Mutations in a minibinder against the relaxosome protein MobC

The starting design was a 68-residue minibinder whose two helices lay against a mostly helical surface of MobC, a plasmid mobilization relaxosome protein from Pseudomonas. All structures and binding outcomes described here were computed, not measured.

Target sequence: MPSKKPLLSARVDPDTKSLFDERAASLNMTTAALLEKLVEAFLQKPSPEPSAMAKAEPAEAGKAKARVDVPLAPSEGKALEQLAGEMGWSRSKYLAQLFRVHLSSEPRFSEKELLELRQVTMQLSALGRNVNQIARALNVSLDHANQAHAVQWETMHKVIDLHRQFVKRLVKSNLDYWGMNDGEQ

Starting design: MSSSSSSSSRRRRRRLLRELLEVTDRQQEIYEKYKSSGGSDSDELPKEYNRYGQRLFEIYRELLELEE

Backbone model:
């Protein structure tokens, strides 16, 4: 079980390092954080922008500063482990997420739901390019086109409708889990 | 001190999920209208469908970014 990332280092010119440090500071990041993101991007791995949360957590001396110990009865600990496992989370993550849901009134995705959302997003990225291509082809074909594009539209929509049905189930199940149905029939 | 996390962006995930359902329903409606018109009504239906498709993709990305 990897608990820590291995070290990657390199020697650079002092001027290059100064510019890199300055760039990282302008992005509100450490030098190491910026380097890690650049390595991830080079390997064609998506790299998130510094989050508003990172920007909004400025003056902390350390990280994870607010730690709470929560004594539980044995049966409660067992239930917590089972509930956390169903979400794909550790016990401590489950408690943190439950509290975050309470504070924000925002739902949170389980690990399975997040994986499914990533898969849908990747598939729709490819289909989104095809939808855009079909929309552009329809604009061209409306000049003088036949109805061959109507068949392609129907095929494209069948794929989109399958994704739509899947996403509707995912969304409803997630909102149900957190008790956040807002009067939906 | 994050003013943007909970207090100012209240129910952002919930709103995105709701919008997601609405966008997919709107795309279905546009498709049915296009289909019933024989696909030659006007340019507006394909453009509108594409706009919702772009919004759909943006919603998915925003949801994933919130989880990262």

On the binder's first helix, R12 to R14 met the target loop around E106, while L17, L20 and L21 covered a hydrophobic patch around target V167, V171 and L175. Binder Y31, Y34 and Y49 gathered around target W153, and the end of the second helix lay along target L114 to S125.

The first variant combined R10H, at a loop residue that grazed target E106, with P46M, at a second-helix proline resting on target L138. The resulting design was predicted to bind more tightly than the start. H10 touched target K55, M46 lay against target Q152, W153 and M156, and binder S42, D43 and L45 gained contacts with target W153 or H149. Methionine may fill this surface better than proline, although neither mutation was tested alone. Both were carried forward.

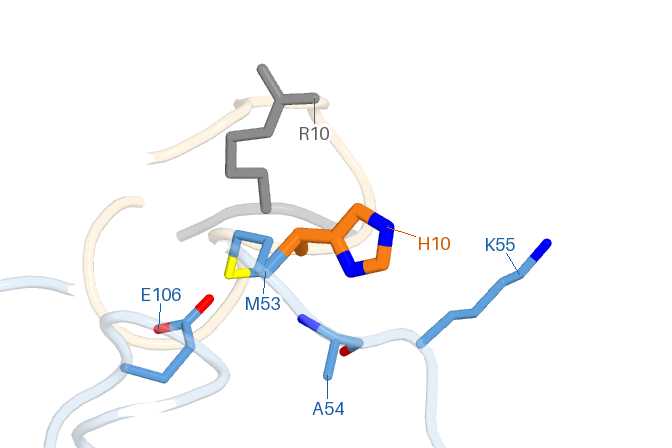
R10H is shown near target M53, A54, K55 and E106, with the old side chain gray, the new one orange and target residues blue. The close-ups each come from a single predicted structure, whose polar contacts are dashed; the text goes by what most predictions agree on, which may be fewer bonds.

Y34S replaced a first-helix tyrosine that leaned on target W153. In short, binding was predicted to be worse than for the best design so far, and Y34 stayed. The variant could not be placed reliably on the target. Serine is probably too small to cover the tryptophan as an aromatic ring can.

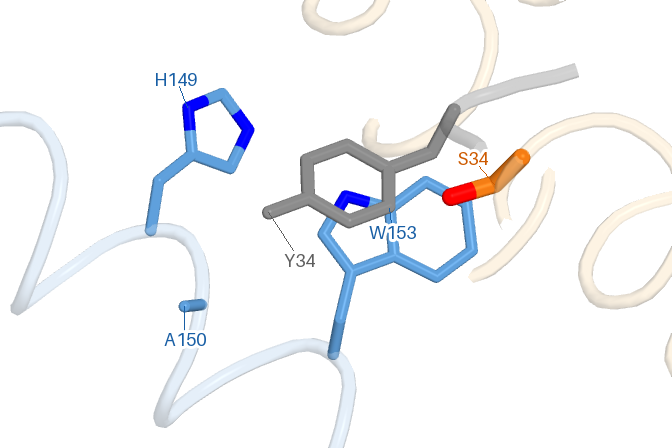
Y34S is shown with target H149, A150 and W153.

L20M changed a first-helix leucine touching target V167, and Y49S a second-helix tyrosine touching target W153, M156 and I160. With both introduced, the computed verdict was impaired binding, and they were dropped. No dependable bound structure emerged. Losing the tyrosine's broad hydrophobic contact is a plausible cause, but the two effects were not separated.

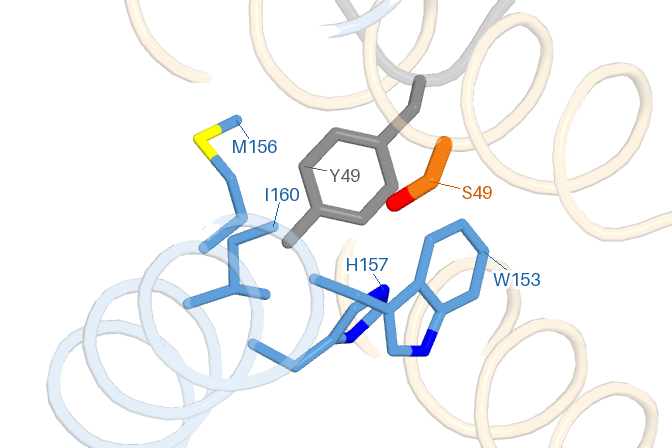
Y49S is shown with target W153, M156, H157 and I160.

L17Y altered a leucine set against target F109, V171 and L175, while S42F removed a second-helix serine's hydrogen bond to target W153. The pair amounted to a large downgrade in predicted binding and was discarded. Its position on the target was uncertain. Either new ring might have crowded a site that had held a smaller residue.

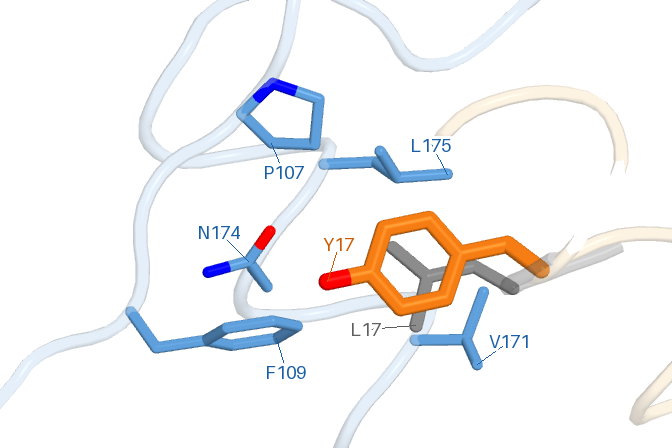
L17Y, overlaid on the earlier design's pose, is shown with target P107, F109, V171 and L175.

Y60Q replaced a second-helix tyrosine that lay against target L117, V120, T121 and L124 and hydrogen-bonded to target H163. The predicted binding outlook was strongly positive, and this became the best design so far. Q60 touched target L117 and V167 and hydrogen-bonded to both T121 and H163. Binder L64 also reached target T121, though binder R11, S42 and D43 lost hydrogen bonds. A slimmer, flexible amide may suit this partly polar site better than a bulky ring.

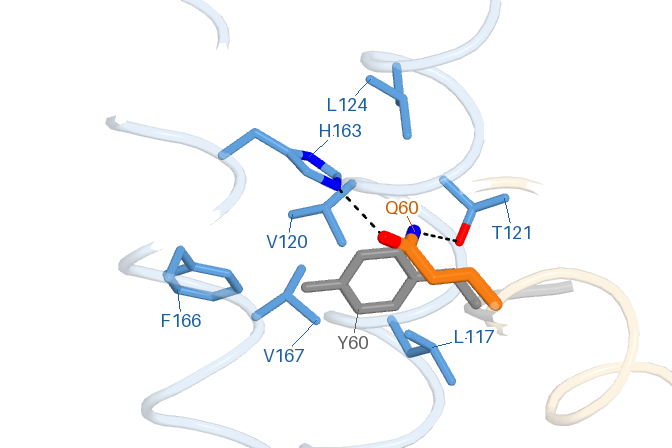
Y60Q is shown with target L117, T121, H163, V167 and their neighbors.

Q28R changed a first-helix glutamine hydrogen-bonded to target R164, and L64Y a second-helix leucine resting on target L117, R118 and T121. Together they gave a design predicted to bind far more loosely than the best so far, and neither was kept. Its contacts could not be assigned reliably. Charge repulsion between binder R28 and target R164, crowding by the tyrosine, or both could be responsible.

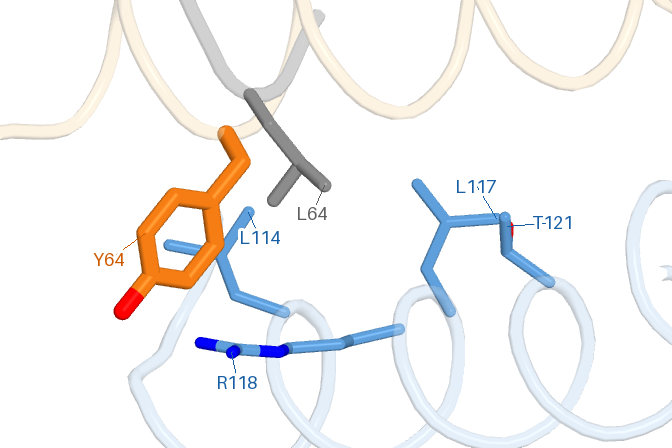
L64Y is shown with target L114, L117, R118 and T121.

T24S removed a methyl group from a first-helix threonine that touched target R164 and shared a backbone hydrogen bond with it. Put briefly, predicted binding was better, and the mutation joined R10H, P46M and Y60Q. S24 still touched and hydrogen-bonded to R164. Binder R11 regained its backbone bond with target E106, while binder Q60 lost its bond to target H163. The smaller side chain may let the arginine settle more comfortably.

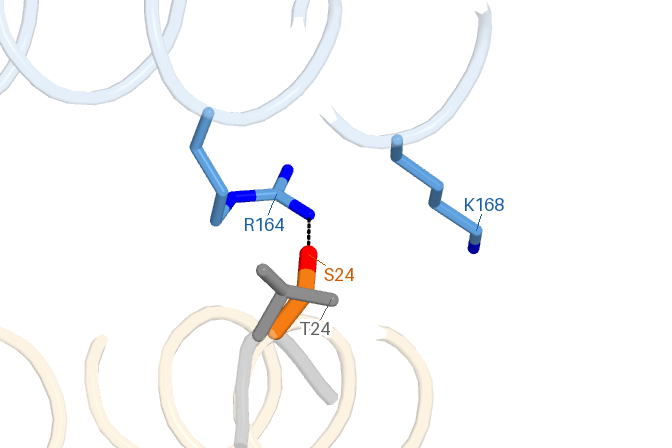
T24S is shown with target R164 and K168.

L17E put an acid in place of the leucine that now contacted target P107, V171 and L175. Once it was introduced, the modelled verdict was severely impaired binding, so L17 was retained. E17 still reached V171 and L175 but not P107, and binder M46 lost contact with target H149. Partly burying a charge against hydrophobic residues was probably costly.

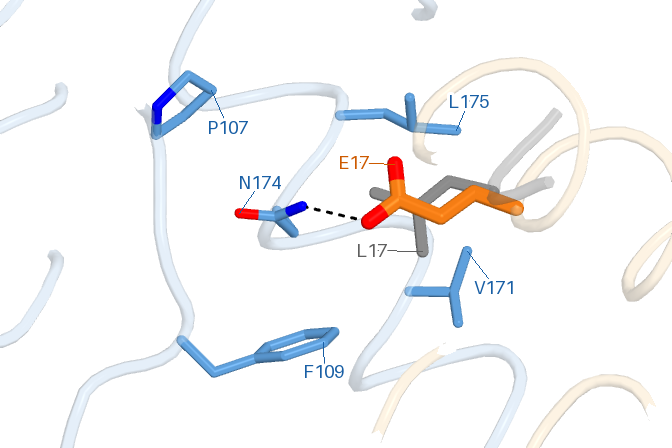
L17E is shown with target P107, F109, V171, N174 and L175.

Q27L replaced a first-helix glutamine lying against target R164. It proved a large downgrade to computed binding and was set aside. No trustworthy placement was found, so contacts could not explain the result. A polar amide may be a better neighbor for the charged arginine than leucine is.

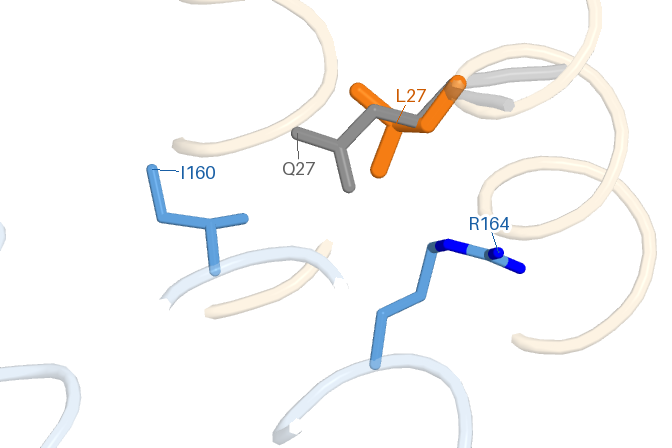
Q27L, overlaid on the earlier design's pose, is shown with target I160 and R164.

E22R changed a first-helix residue with no consistent target contact, and F57V shrank a second-helix residue touching target T121, L124 and S125. The predicted outlook for binding was roughly neutral, and the best design so far stood. R22 found no lasting partner, and V57 kept L124 and S125 but lost T121. Binder N50 and R61 gained hydrogen bonds to target N132 and S125, respectively, while binder L17 lost target P107. These gains and losses may have balanced.

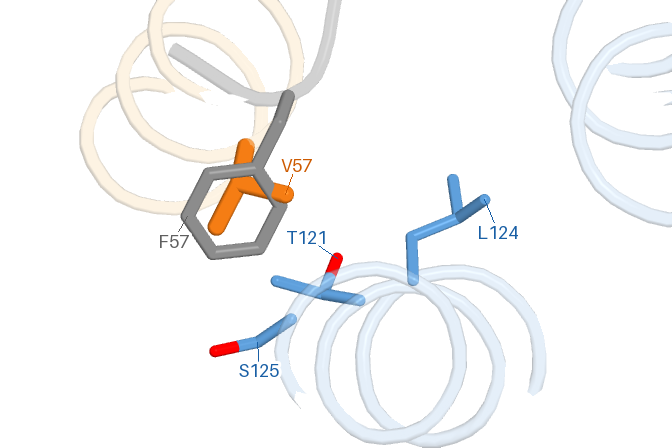
F57V is shown with target T121, L124 and S125.

L21N replaced a first-helix leucine nestled against target K168, V171 and K172. The result was predicted to be a much looser binder than the best design so far and was not kept. Its bound arrangement was unresolved. Short, polar asparagine probably cannot cover the valine and the lysines' hydrocarbon stems as leucine did.

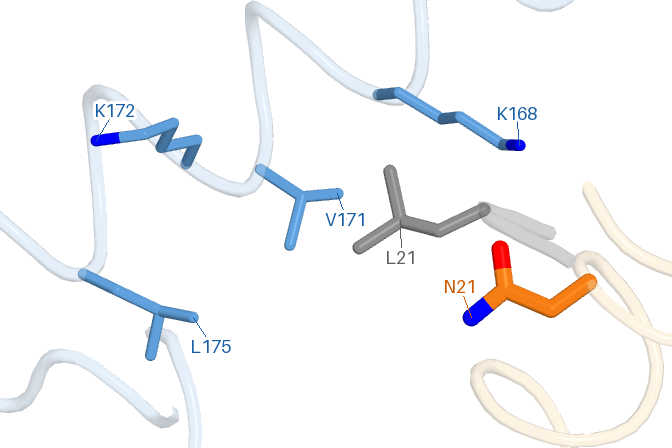
L21N is shown with target K168, V171, K172 and L175.

E22R was then tried alone, again replacing a glutamate without a stable target partner. The short version was little or no change in predicted binding, and E22 remained. Arginine likewise made no lasting contact, which probably explains the tolerance. This also suggested that F57V had been close to neutral.

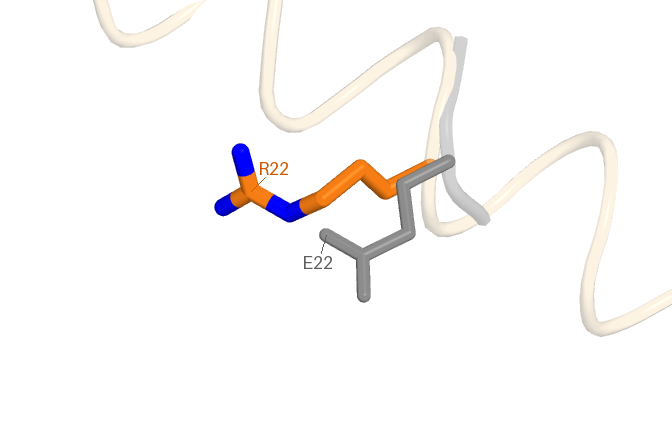
E22R is shown with no target residue close enough to draw.

Q54N shortened a second-helix glutamine that did not consistently touch the target. With this mutation in place, the computed verdict was essentially unchanged binding, and it was not adopted. N54 did not engage the target either, so there was presumably little to gain or lose.

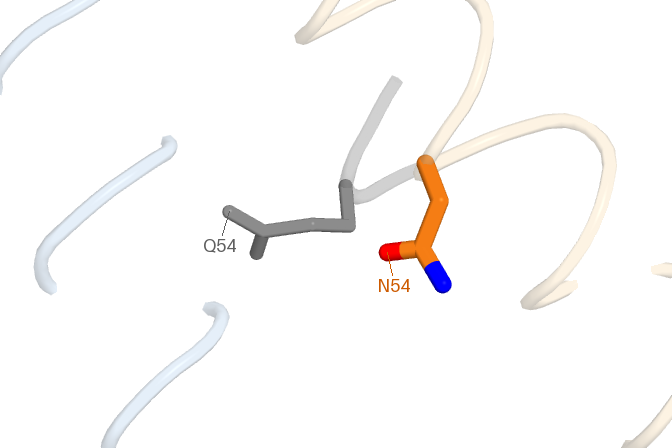
Q54N is shown without target residues, as none lies near enough.

L21N and Q54N were combined, changing the leucine against target K168, V171 and K172 along with the unengaged glutamine. The combination was a steep downgrade to predicted binding and was dropped. It could not be positioned with confidence. Given how each mutation had fared alone, L21N was the likely cause.

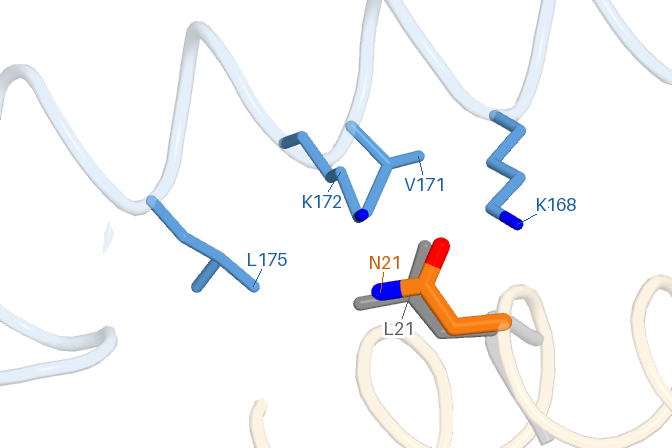
L21N, overlaid on the earlier design's pose, is shown with target K168, V171, K172 and L175.

L20A trimmed the leucine covering target V167 and V171. The modelled binding outlook was strongly negative, and L20 stayed. A20 only brushed those valines. Binder S24 and L56 gained contacts, but binder L21 lost target K172 and binder Q60 lost target V167. Alanine probably left a hydrophobic gap that those gains could not offset.

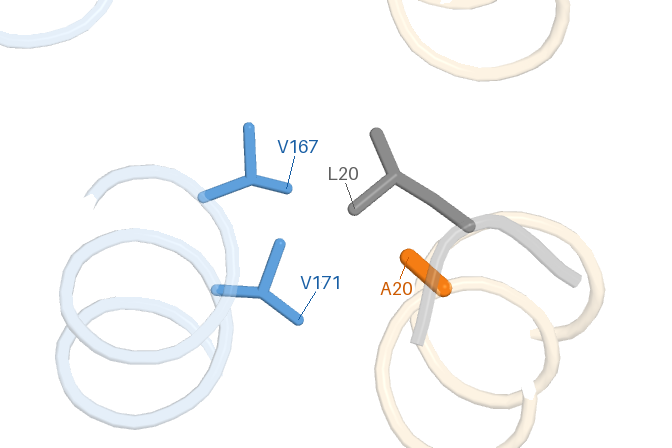
L20A is shown with target V167 and V171.

The best design overall carried R10H, T24S, P46M and Y60Q. It was predicted to bind far better than the start, with a confidently modelled interface.

Final design: MSSSSSSSSHRRRRRLLRELLEVSDRQQEIYEKYKSSGGSDSDELMKEYNRYGQRLFEIQRELLELEE

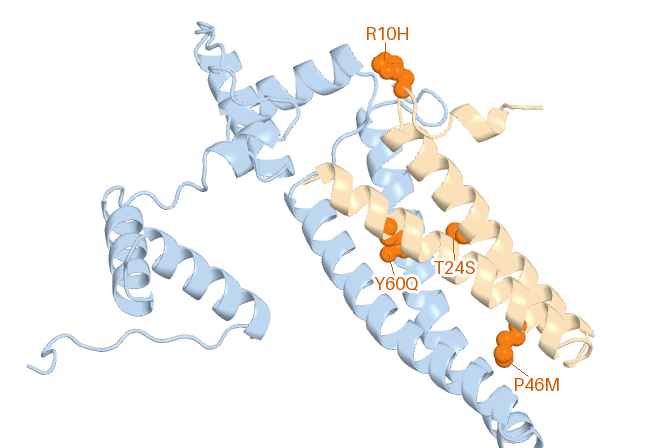
The whole final complex is shown with the target pale blue, the binder pale orange and side chains that differ from the start as orange spheres.

The predictions favored leucines at binder positions 17, 20 and 21, covering the target's V167, V171 and L175 patch. A negative charge at 17, a tiny side chain at 20 and a short polar one at 21 were the clearest things to avoid. Around target W153, they favored keeping binder Y34 and, on the evidence of paired mutations only, Y49 and M46.

Elsewhere the predictions favored uncharged polar side chains: glutamine over tyrosine at binder position 60, facing target T121, and serine at 24 and glutamine at 27, facing target R164. Leucine at 27 was disfavored, as was arginine at 28 combined with tyrosine at 64. Binder positions 22 and 54, and probably 57, tolerated the substitutions tried but offered no predicted gain.